Client: The target is osmotically inducible protein OsmC, with this sequence: MTMVRAQMAEQLSMGKREHMEVAFVVGESYEVKVRNHRVVVDQPSGLGGQDTAPTPTELFVASLATCVAFYAGRYLTRHGLSRDGLSVSVEYQMATDRPARVAAVRLTVYAPADLPAERRAALSAVVSHCTVHNSLIQAPSVAIDVV

The starting minibinder is: MTLNEYIDLLKSLFYQIRAVPAGDRERFLRLQNYFLGTLAEFRRELEANGILDLAQSIQDDVDELEQDREEDIPEVLIDIYGSLVYAREIIAKQ

A model of the two together, with the target as the first chain:
């Protein structure tokens, strides 16, 4: 009984799955539905799109930047500091070799002006362990099926 | 053990816990208990060195980890890792 319960608990933990749907809209535009939210993606006009929304690559970089911002904000609030003035700037570069990919991302966290100097290293350490960053250094497995 | 040696050990344990494979609950709990015990020892050593505000902060971390031994452990550990980095900065100023 204990072994069967432990195995079932492990399977349920590993089998818990999050879900979203992506569907074609028009041109080069697609819509993502996740929970009660919608996000649109497109391409620039010069690349055959209508420039109505960010590209998939832009959203990829944005997911990292917003994850960093989330962890930074949580750290500030945990230590009784305001989030006023918190922002994240991001620059990224595409690879010049193959395969085509984002090769480098540089994020700059602008902490509120009243952040004590003694907390700067701790803030940097906490944001470096955000879930999107973790997913880049320990890449998820990817399976693609066409049905 | 010196204060910095405690910090080094705790940082090492943090990464060991994060490296435990999903579903290996026995190893996870064993490392978590060792981390918790070491954190409590670090708190006591901070008190012995007169660093009382930091010792209280570490005690708050101990209390939180004890409450969150369930599924939310990874986020609490990241917060505690931040506390260890902060602790090194404070200790360097002593």
């Amino acid at each position: 009984m204990t072994m069967v319960r432990a195995q079932m608990a492990e399977q349920l933990s590993m089998g818990k799955r999050e879900h979203m749907e992506v569907a074609f809209v028009v041109g080069e535009s697609y819509e993502v539905k996740v929970r009660n939210h919608r996000v649109v993606v497109d391409q620039p006009s010069g690349l055959g799109g209508q420039d109505t929304a960010p590209t998939p690559t832009e959203l990829f970089v944005a997911s990292l930047a917003t994850c960093v911002a989330f962890y930074a904000g949580r750290y500030l609030t945990r230590h009784g500091l305001s989030r006023d003035g918190l922002s994240v700037s991001v620059e990224y570069q595409m690879a010049t070799d193959r395969p085509a990919r984002v090769a480098a991302v540089r994020l700059t966290v602008y902490a509120p002006a009243d952040l004590p100097a003694e907390r700067r290293a701790a803030l940097s350490a906490v944001v470096s362990h955000c879930t999107v960053h973790n997913s880049l250094i320990q890449a998820p497995s990817v399976a693609i099926d066409v049905v | 053990m010196t204060l910095n040696e405690y910090i080094d050990l705790l940082k090492s344990l943090f990464y060991q816990i994060r490296a435990v494979p999903a579903g290996d609950r026995e190893r996870f709990l064993r490392l978590q208990n060792y981390f918790l015990g070491t954190l409590a020892e670090f708190r006591r050593e901070l008190e012995a060195n007169g660093i009382l505000d930091l010792a209280q902060s570490i005690q708050d971390d101990v209390d939180e980890l004890e409450q969150d031994r369930e599924e939310d452990i990874p986020e609490v550990l990241i917060d505690i890792y931040g506390s260890l980095v902060y602790a090194r900065e404070i200790i360097a100023k002593q």

Consultant: Every structure and effect here is a computed prediction about the interface, and none has been confirmed by experiment.

Client: The first round changes the binder's glycine 23 to asparagine and isoleucine 90 to asparagine. What happens?

Consultant: Gly23, in a loop, has no stable contact, while Ile90 in helix 4 rests against target Glu118. The predicted effect is negative, so the starting design stays the running best. Asn23 finds no partner, Asn90 only grazes Glu118, and binder Lys93 stops packing there too. Thinner packing around Glu118 is the likely cause.

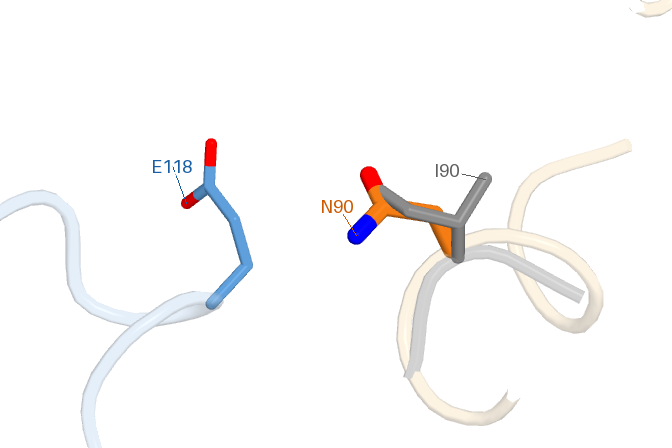
Isoleucine 90 to asparagine beside target Glu118, with the old side chain gray, the new one orange and the target blue. Throughout, dashed lines are the polar contacts of just the one model drawn; the text follows the consensus of the predictions, so the two can differ.

Client: What about glycine 82 to lysine with tyrosine 86 to arginine?

Consultant: Both sit in helix 4, where Gly82 brushes target Ala122 and Val126, and Tyr86 lies against target Glu118 and Arg119. The predicted effect is strongly negative, and both are dropped. The variant has no reliable placement on the target. Lysine may not fit where glycine sat, and arginine may be repelled by Arg119.

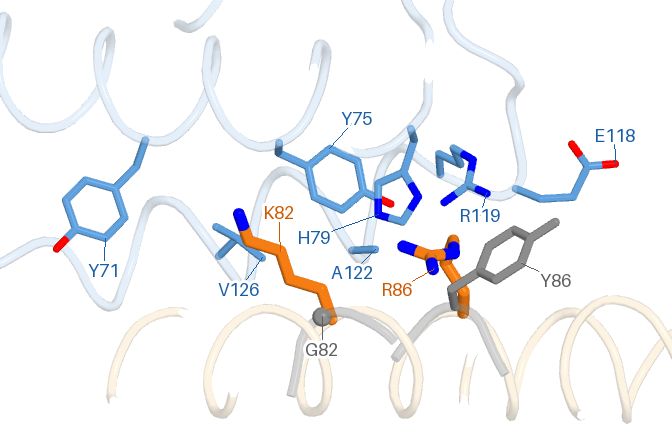
Glycine 82 to lysine and tyrosine 86 to arginine, overlaid on the earlier pose, near target Glu118, Arg119, Ala122 and Val126.

Client: And aspartate 79 to phenylalanine?

Consultant: Asp79, in helix 4, forms salt bridges with target Arg74 and Arg78. Here the predicted effect is positive, making this the running best. Phe79 packs against both arginines plus target Tyr75 and Val126, and binder Ile78 gains contact with target Tyr71. Arginine has a hydrocarbon stem, and covering these stems and their nonpolar neighbors apparently outweighs pairing the charges.

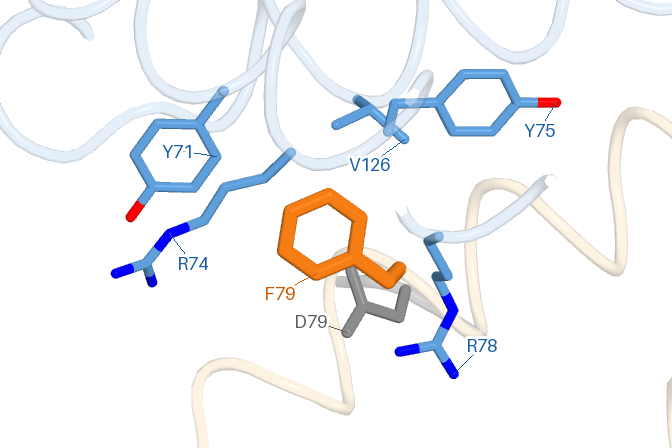
Aspartate 79 to phenylalanine among target Tyr71, Arg74, Tyr75, Arg78 and Val126.

Client: How do glutamate 75 to proline and glutamate 89 to lysine fare?

Consultant: In helix 4, Glu75 makes a salt bridge with target Arg74, and Glu89 skims target Glu118 and Ala121. The predicted effect is neutral, and neither is kept. Pro75 has no lasting contact, and Lys89 remains peripheral, suggesting that this salt bridge is dispensable.

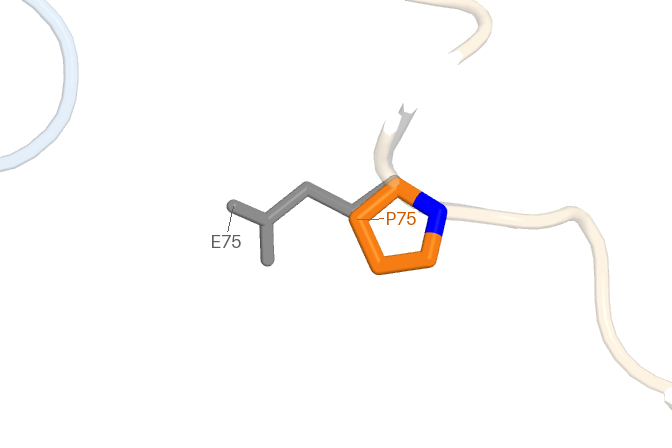
Glutamate 75 to proline, with the old binder overlaid on the new pose and no target residue close enough to draw.

Client: Suppose we change glutamate 75 to tryptophan and tyrosine 86 to tryptophan?

Consultant: Glu75 pairs with target Arg74, and Tyr86 covers target Glu118 and Arg119. This round's predicted effect is negative, so the running best stands. Trp75 packs against target Phe70, Tyr71 and Arg74, and Trp86 keeps the tyrosine's partners. Binder Val85 and Glu89 gain contact with target Ala125 and Ala121, respectively, but binder Ile90 and Lys93 lose their packing against Glu118. The bulky rings may seat helix 4 less well.

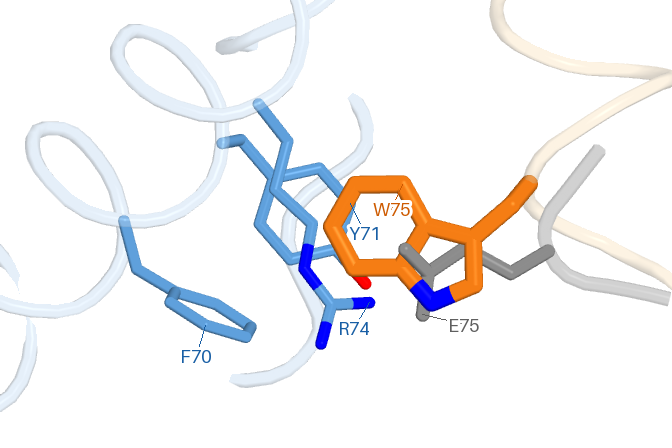
Glutamate 75 to tryptophan beside target Phe70, Tyr71 and Arg74.

Client: What of arginine 18 to methionine with isoleucine 78 to valine?

Consultant: Arg18, in helix 1, hydrogen-bonds to target Asn134. Ile78, in helix 4, sits against target Tyr71, Val126 and His129. The predicted effect is negligible, and the pair is set aside. Met18 makes no steady contact, while Val78 keeps the isoleucine's partners. The hydrogen bond seems to add little.

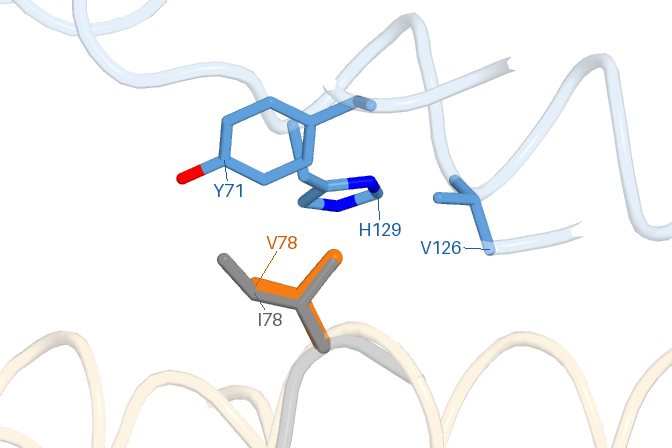
Isoleucine 78 to valine with target Tyr71, Val126 and His129.

Client: And glutamate 75 to glutamine plus glutamate 89 to valine?

Consultant: Glu75 still bridges to target Arg74, and Glu89 only brushes target Glu118 and Ala121. Together they have a positive predicted effect and join the running best. Gln75 hydrogen-bonds to Arg74, and Val89 packs against Glu118. Replacing a negative charge near Glu118 with a nonpolar contact plausibly helps, though the credit cannot be divided.

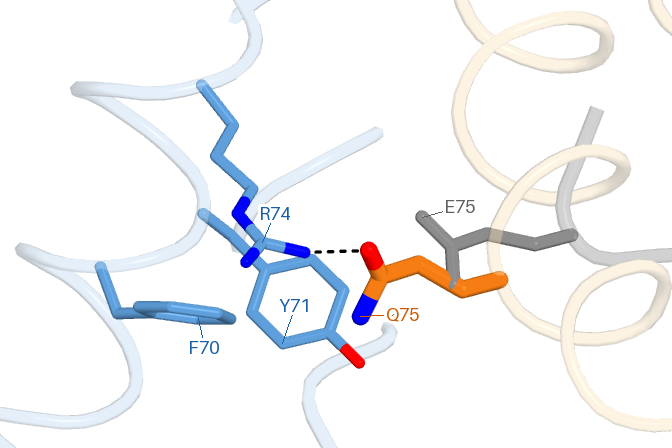
Glutamate 75 to glutamine near target Phe70, Tyr71 and Arg74.

Client: From there, what do glutamine 75 to tryptophan and valine 89 to histidine do?

Consultant: They replace the residues that hydrogen-bond to target Arg74 and pack against target Glu118. The predicted effect is negative, so Gln75 and Val89 stay. Trp75 again lies on target Phe70, Tyr71 and Arg74, but His89 hardly reaches target Glu118 and Ala121. Binder Phe79 loses contact with Tyr71, and binder Ile90 with Glu118. Either mutation could be loosening the packing along helix 4.

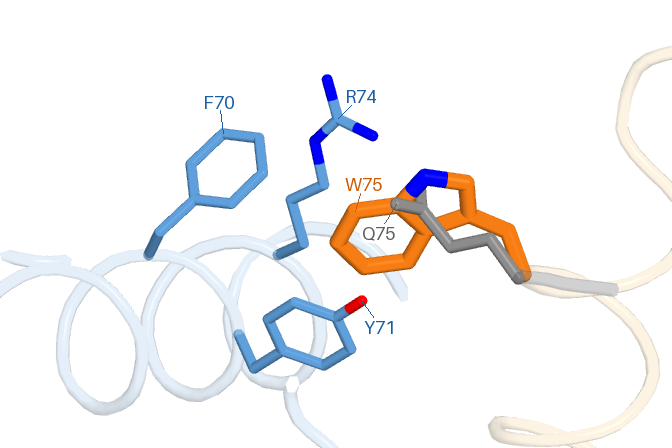
Glutamine 75 to tryptophan alongside target Phe70, Tyr71 and Arg74.

Client: How about alanine 22 to tyrosine and glycine 23 to tyrosine?

Consultant: Both loop residues graze target Leu12, and Ala22 also skims target Ser13. The predicted effect is neutral, leaving the running best unchanged. Tyr22 packs against target Met14, and Tyr23 just reaches target Glu10. These contacts lie outside the main site, which may be why they add little.

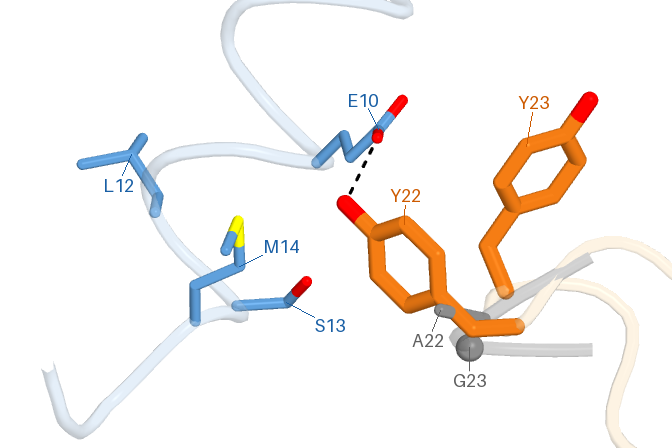
Alanine 22 to tyrosine and glycine 23 to tyrosine near target Glu10, Leu12, Ser13 and Met14.

Client: What does isoleucine 78 to valine do alone?

Consultant: Ile78 touches target Tyr71, Val126 and His129. There is essentially no predicted effect, so isoleucine stays. Valine reaches the same residues, suggesting that the extra methyl group is unnecessary.

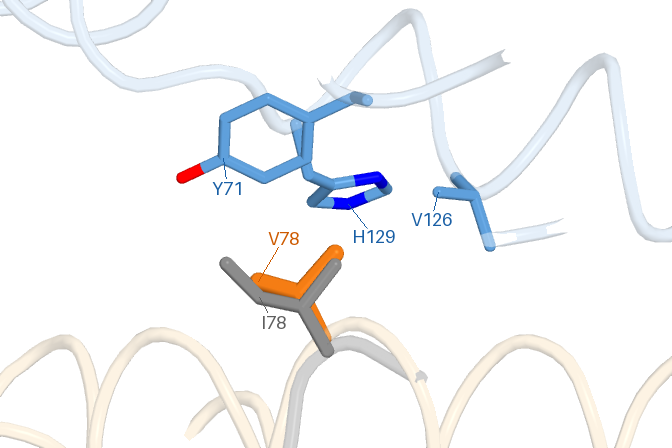
Isoleucine 78 to valine amid target Tyr71, Val126 and His129.

Client: And phenylalanine 14 to methionine with glutamate 64 to asparagine?

Consultant: Phe14, in helix 1, rests on target His129, and Glu64, in helix 3, forms a salt bridge with target Arg78. For this pair the predicted effect is negative, and both are discarded. Met14 has no stable contact, Asn64 scarcely meets Arg78, and the binder shifts, losing the hydrogen bond from its Tyr15 to His129. The ring, the salt bridge or both probably help position the binder.

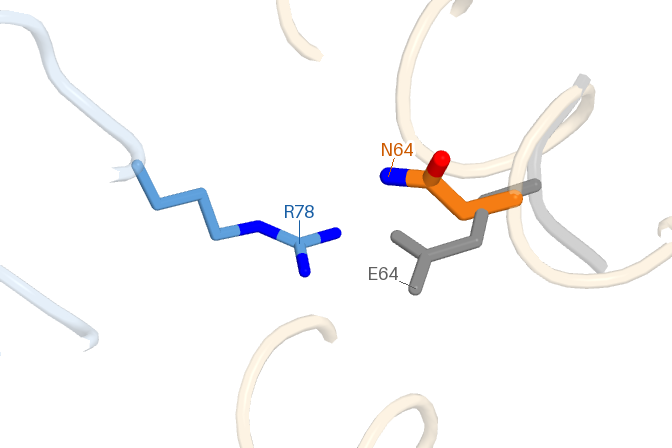
Glutamate 64 to asparagine near target Arg78, with the old binder overlaid on the new pose.

Client: What comes of glutamine 75 to phenylalanine and lysine 93 to arginine?

Consultant: Gln75 hydrogen-bonds to target Arg74, and Lys93, in helix 4, forms a salt bridge with target Glu118. The predicted effect is about nil, so neither carries forward. Phe75 packs against target Phe70, Tyr71 and Arg74, and Arg93 preserves the bridge. The ring's packing may simply offset the lost hydrogen bond.

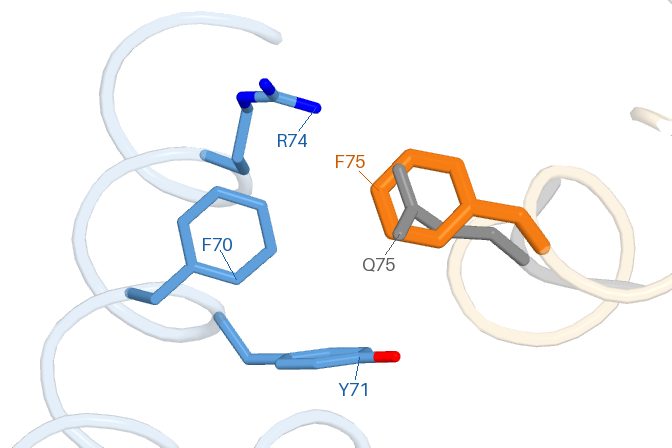
Glutamine 75 to phenylalanine beside target Phe70, Tyr71 and Arg74.

Client: What about tyrosine 86 to valine?

Consultant: Tyr86 lies across target Glu118 and Arg119. This single mutation has a strongly negative predicted effect, and tyrosine is retained. Val86 packs only against Glu118. Binder Ile78 and Phe79 both lose target Tyr71, and binder Ile90 loses Glu118. The tyrosine's reach therefore appears to support packing along much of helix 4.

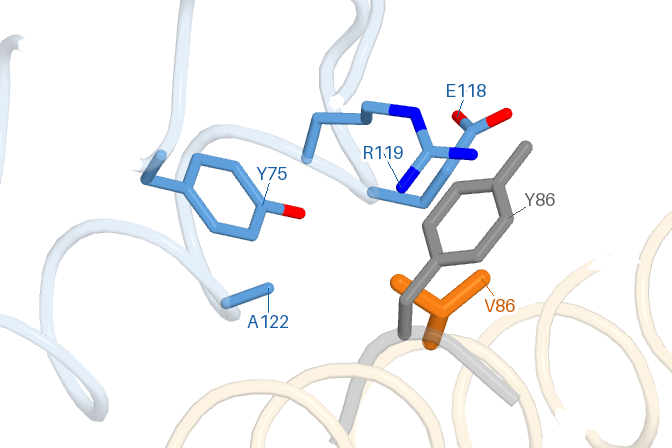
Tyrosine 86 to valine among target Tyr75, Glu118, Arg119 and Ala122.

Client: And phenylalanine 14 to asparagine with valine 85 to leucine?

Consultant: Phe14 contacts target His129, while Val85, in helix 4, nestles against target Ala121, Ala122 and Ala125. The predicted effect comes out negative, and the running best holds. Asn14 has no steady partner, binder Tyr15 again loses its hydrogen bond to His129, and Leu85 packs only against Ala122. The missing ring may be responsible, or leucine may fit the alanine patch poorly.

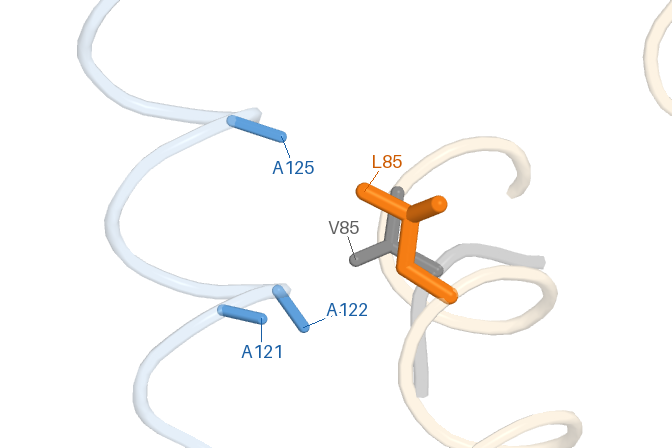
Valine 85 to leucine facing target Ala121, Ala122 and Ala125.

Client: How does serine 57 to glutamate fare with isoleucine 78 to valine?

Consultant: Ser57, in helix 3, has no stable contact, and Ile78 meets target Tyr71, Val126 and His129. The predicted effect is positive, and both enter the running best. Glu57 packs against target His79 and forms a salt bridge with target Arg119, while Val78 keeps the same partners. Since valine alone is neutral, the gain probably comes from glutamate's longer reach and negative charge.

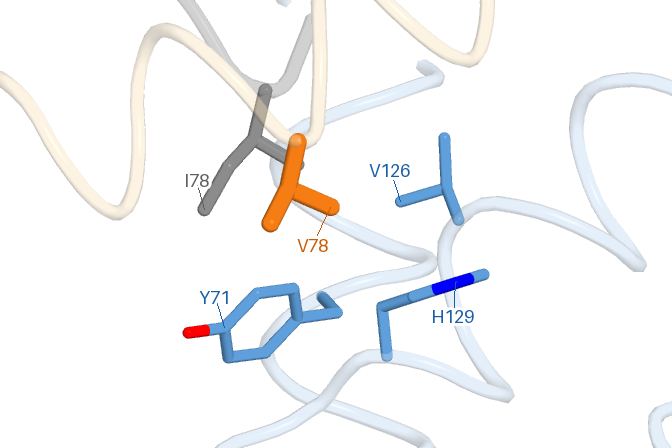
Isoleucine 78 to valine beside target Tyr71, Val126 and His129.

Client: Which design is best overall?

Consultant: That one, whose predicted interface is confident and far better than the starting design's. It carries Glu57, Gln75, Val78, Phe79 and Val89: MTLNEYIDLLKSLFYQIRAVPAGDRERFLRLQNYFLGTLAEFRRELEANGILDLAQEIQDDVDELEQDREEDIPQVLVFIYGSLVYARVIIAKQ

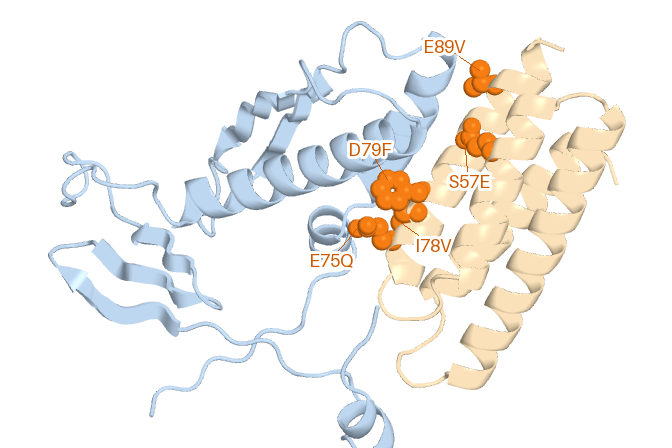
The whole final complex, with the target pale blue, the binder pale orange and side chains that differ from the start as orange spheres.

Client: So what does OsmC want from a binder?

Consultant: The predictions favor a closely fitted helix 4. The clearest evidence is for Phe79, covering target Arg74, Tyr75, Arg78 and Val126, and Tyr86, spanning target Glu118 and Arg119. Binder position 78 accepts isoleucine or valine. Paired mutations suggest keeping Gly82 small, Val85 compact, and Val89 and Ile90 nonpolar, with lysine or arginine at 93. Position 75 is fairly tolerant, though both tryptophan variants fare worse.

Around that helix, the favored design sets aromatic Phe14 and Tyr15 against target His129. Its helix 3 supplies acids, with Glu57 meeting target Arg119, and Asp61 and Glu64 meeting target Arg78.

The predictions argue against shrinking binder Tyr86 to valine, placing positive charges at 82 and 86 together, and probably removing the ring at 14. Large rings added at the edges of the site make new contacts but bring no predicted gain.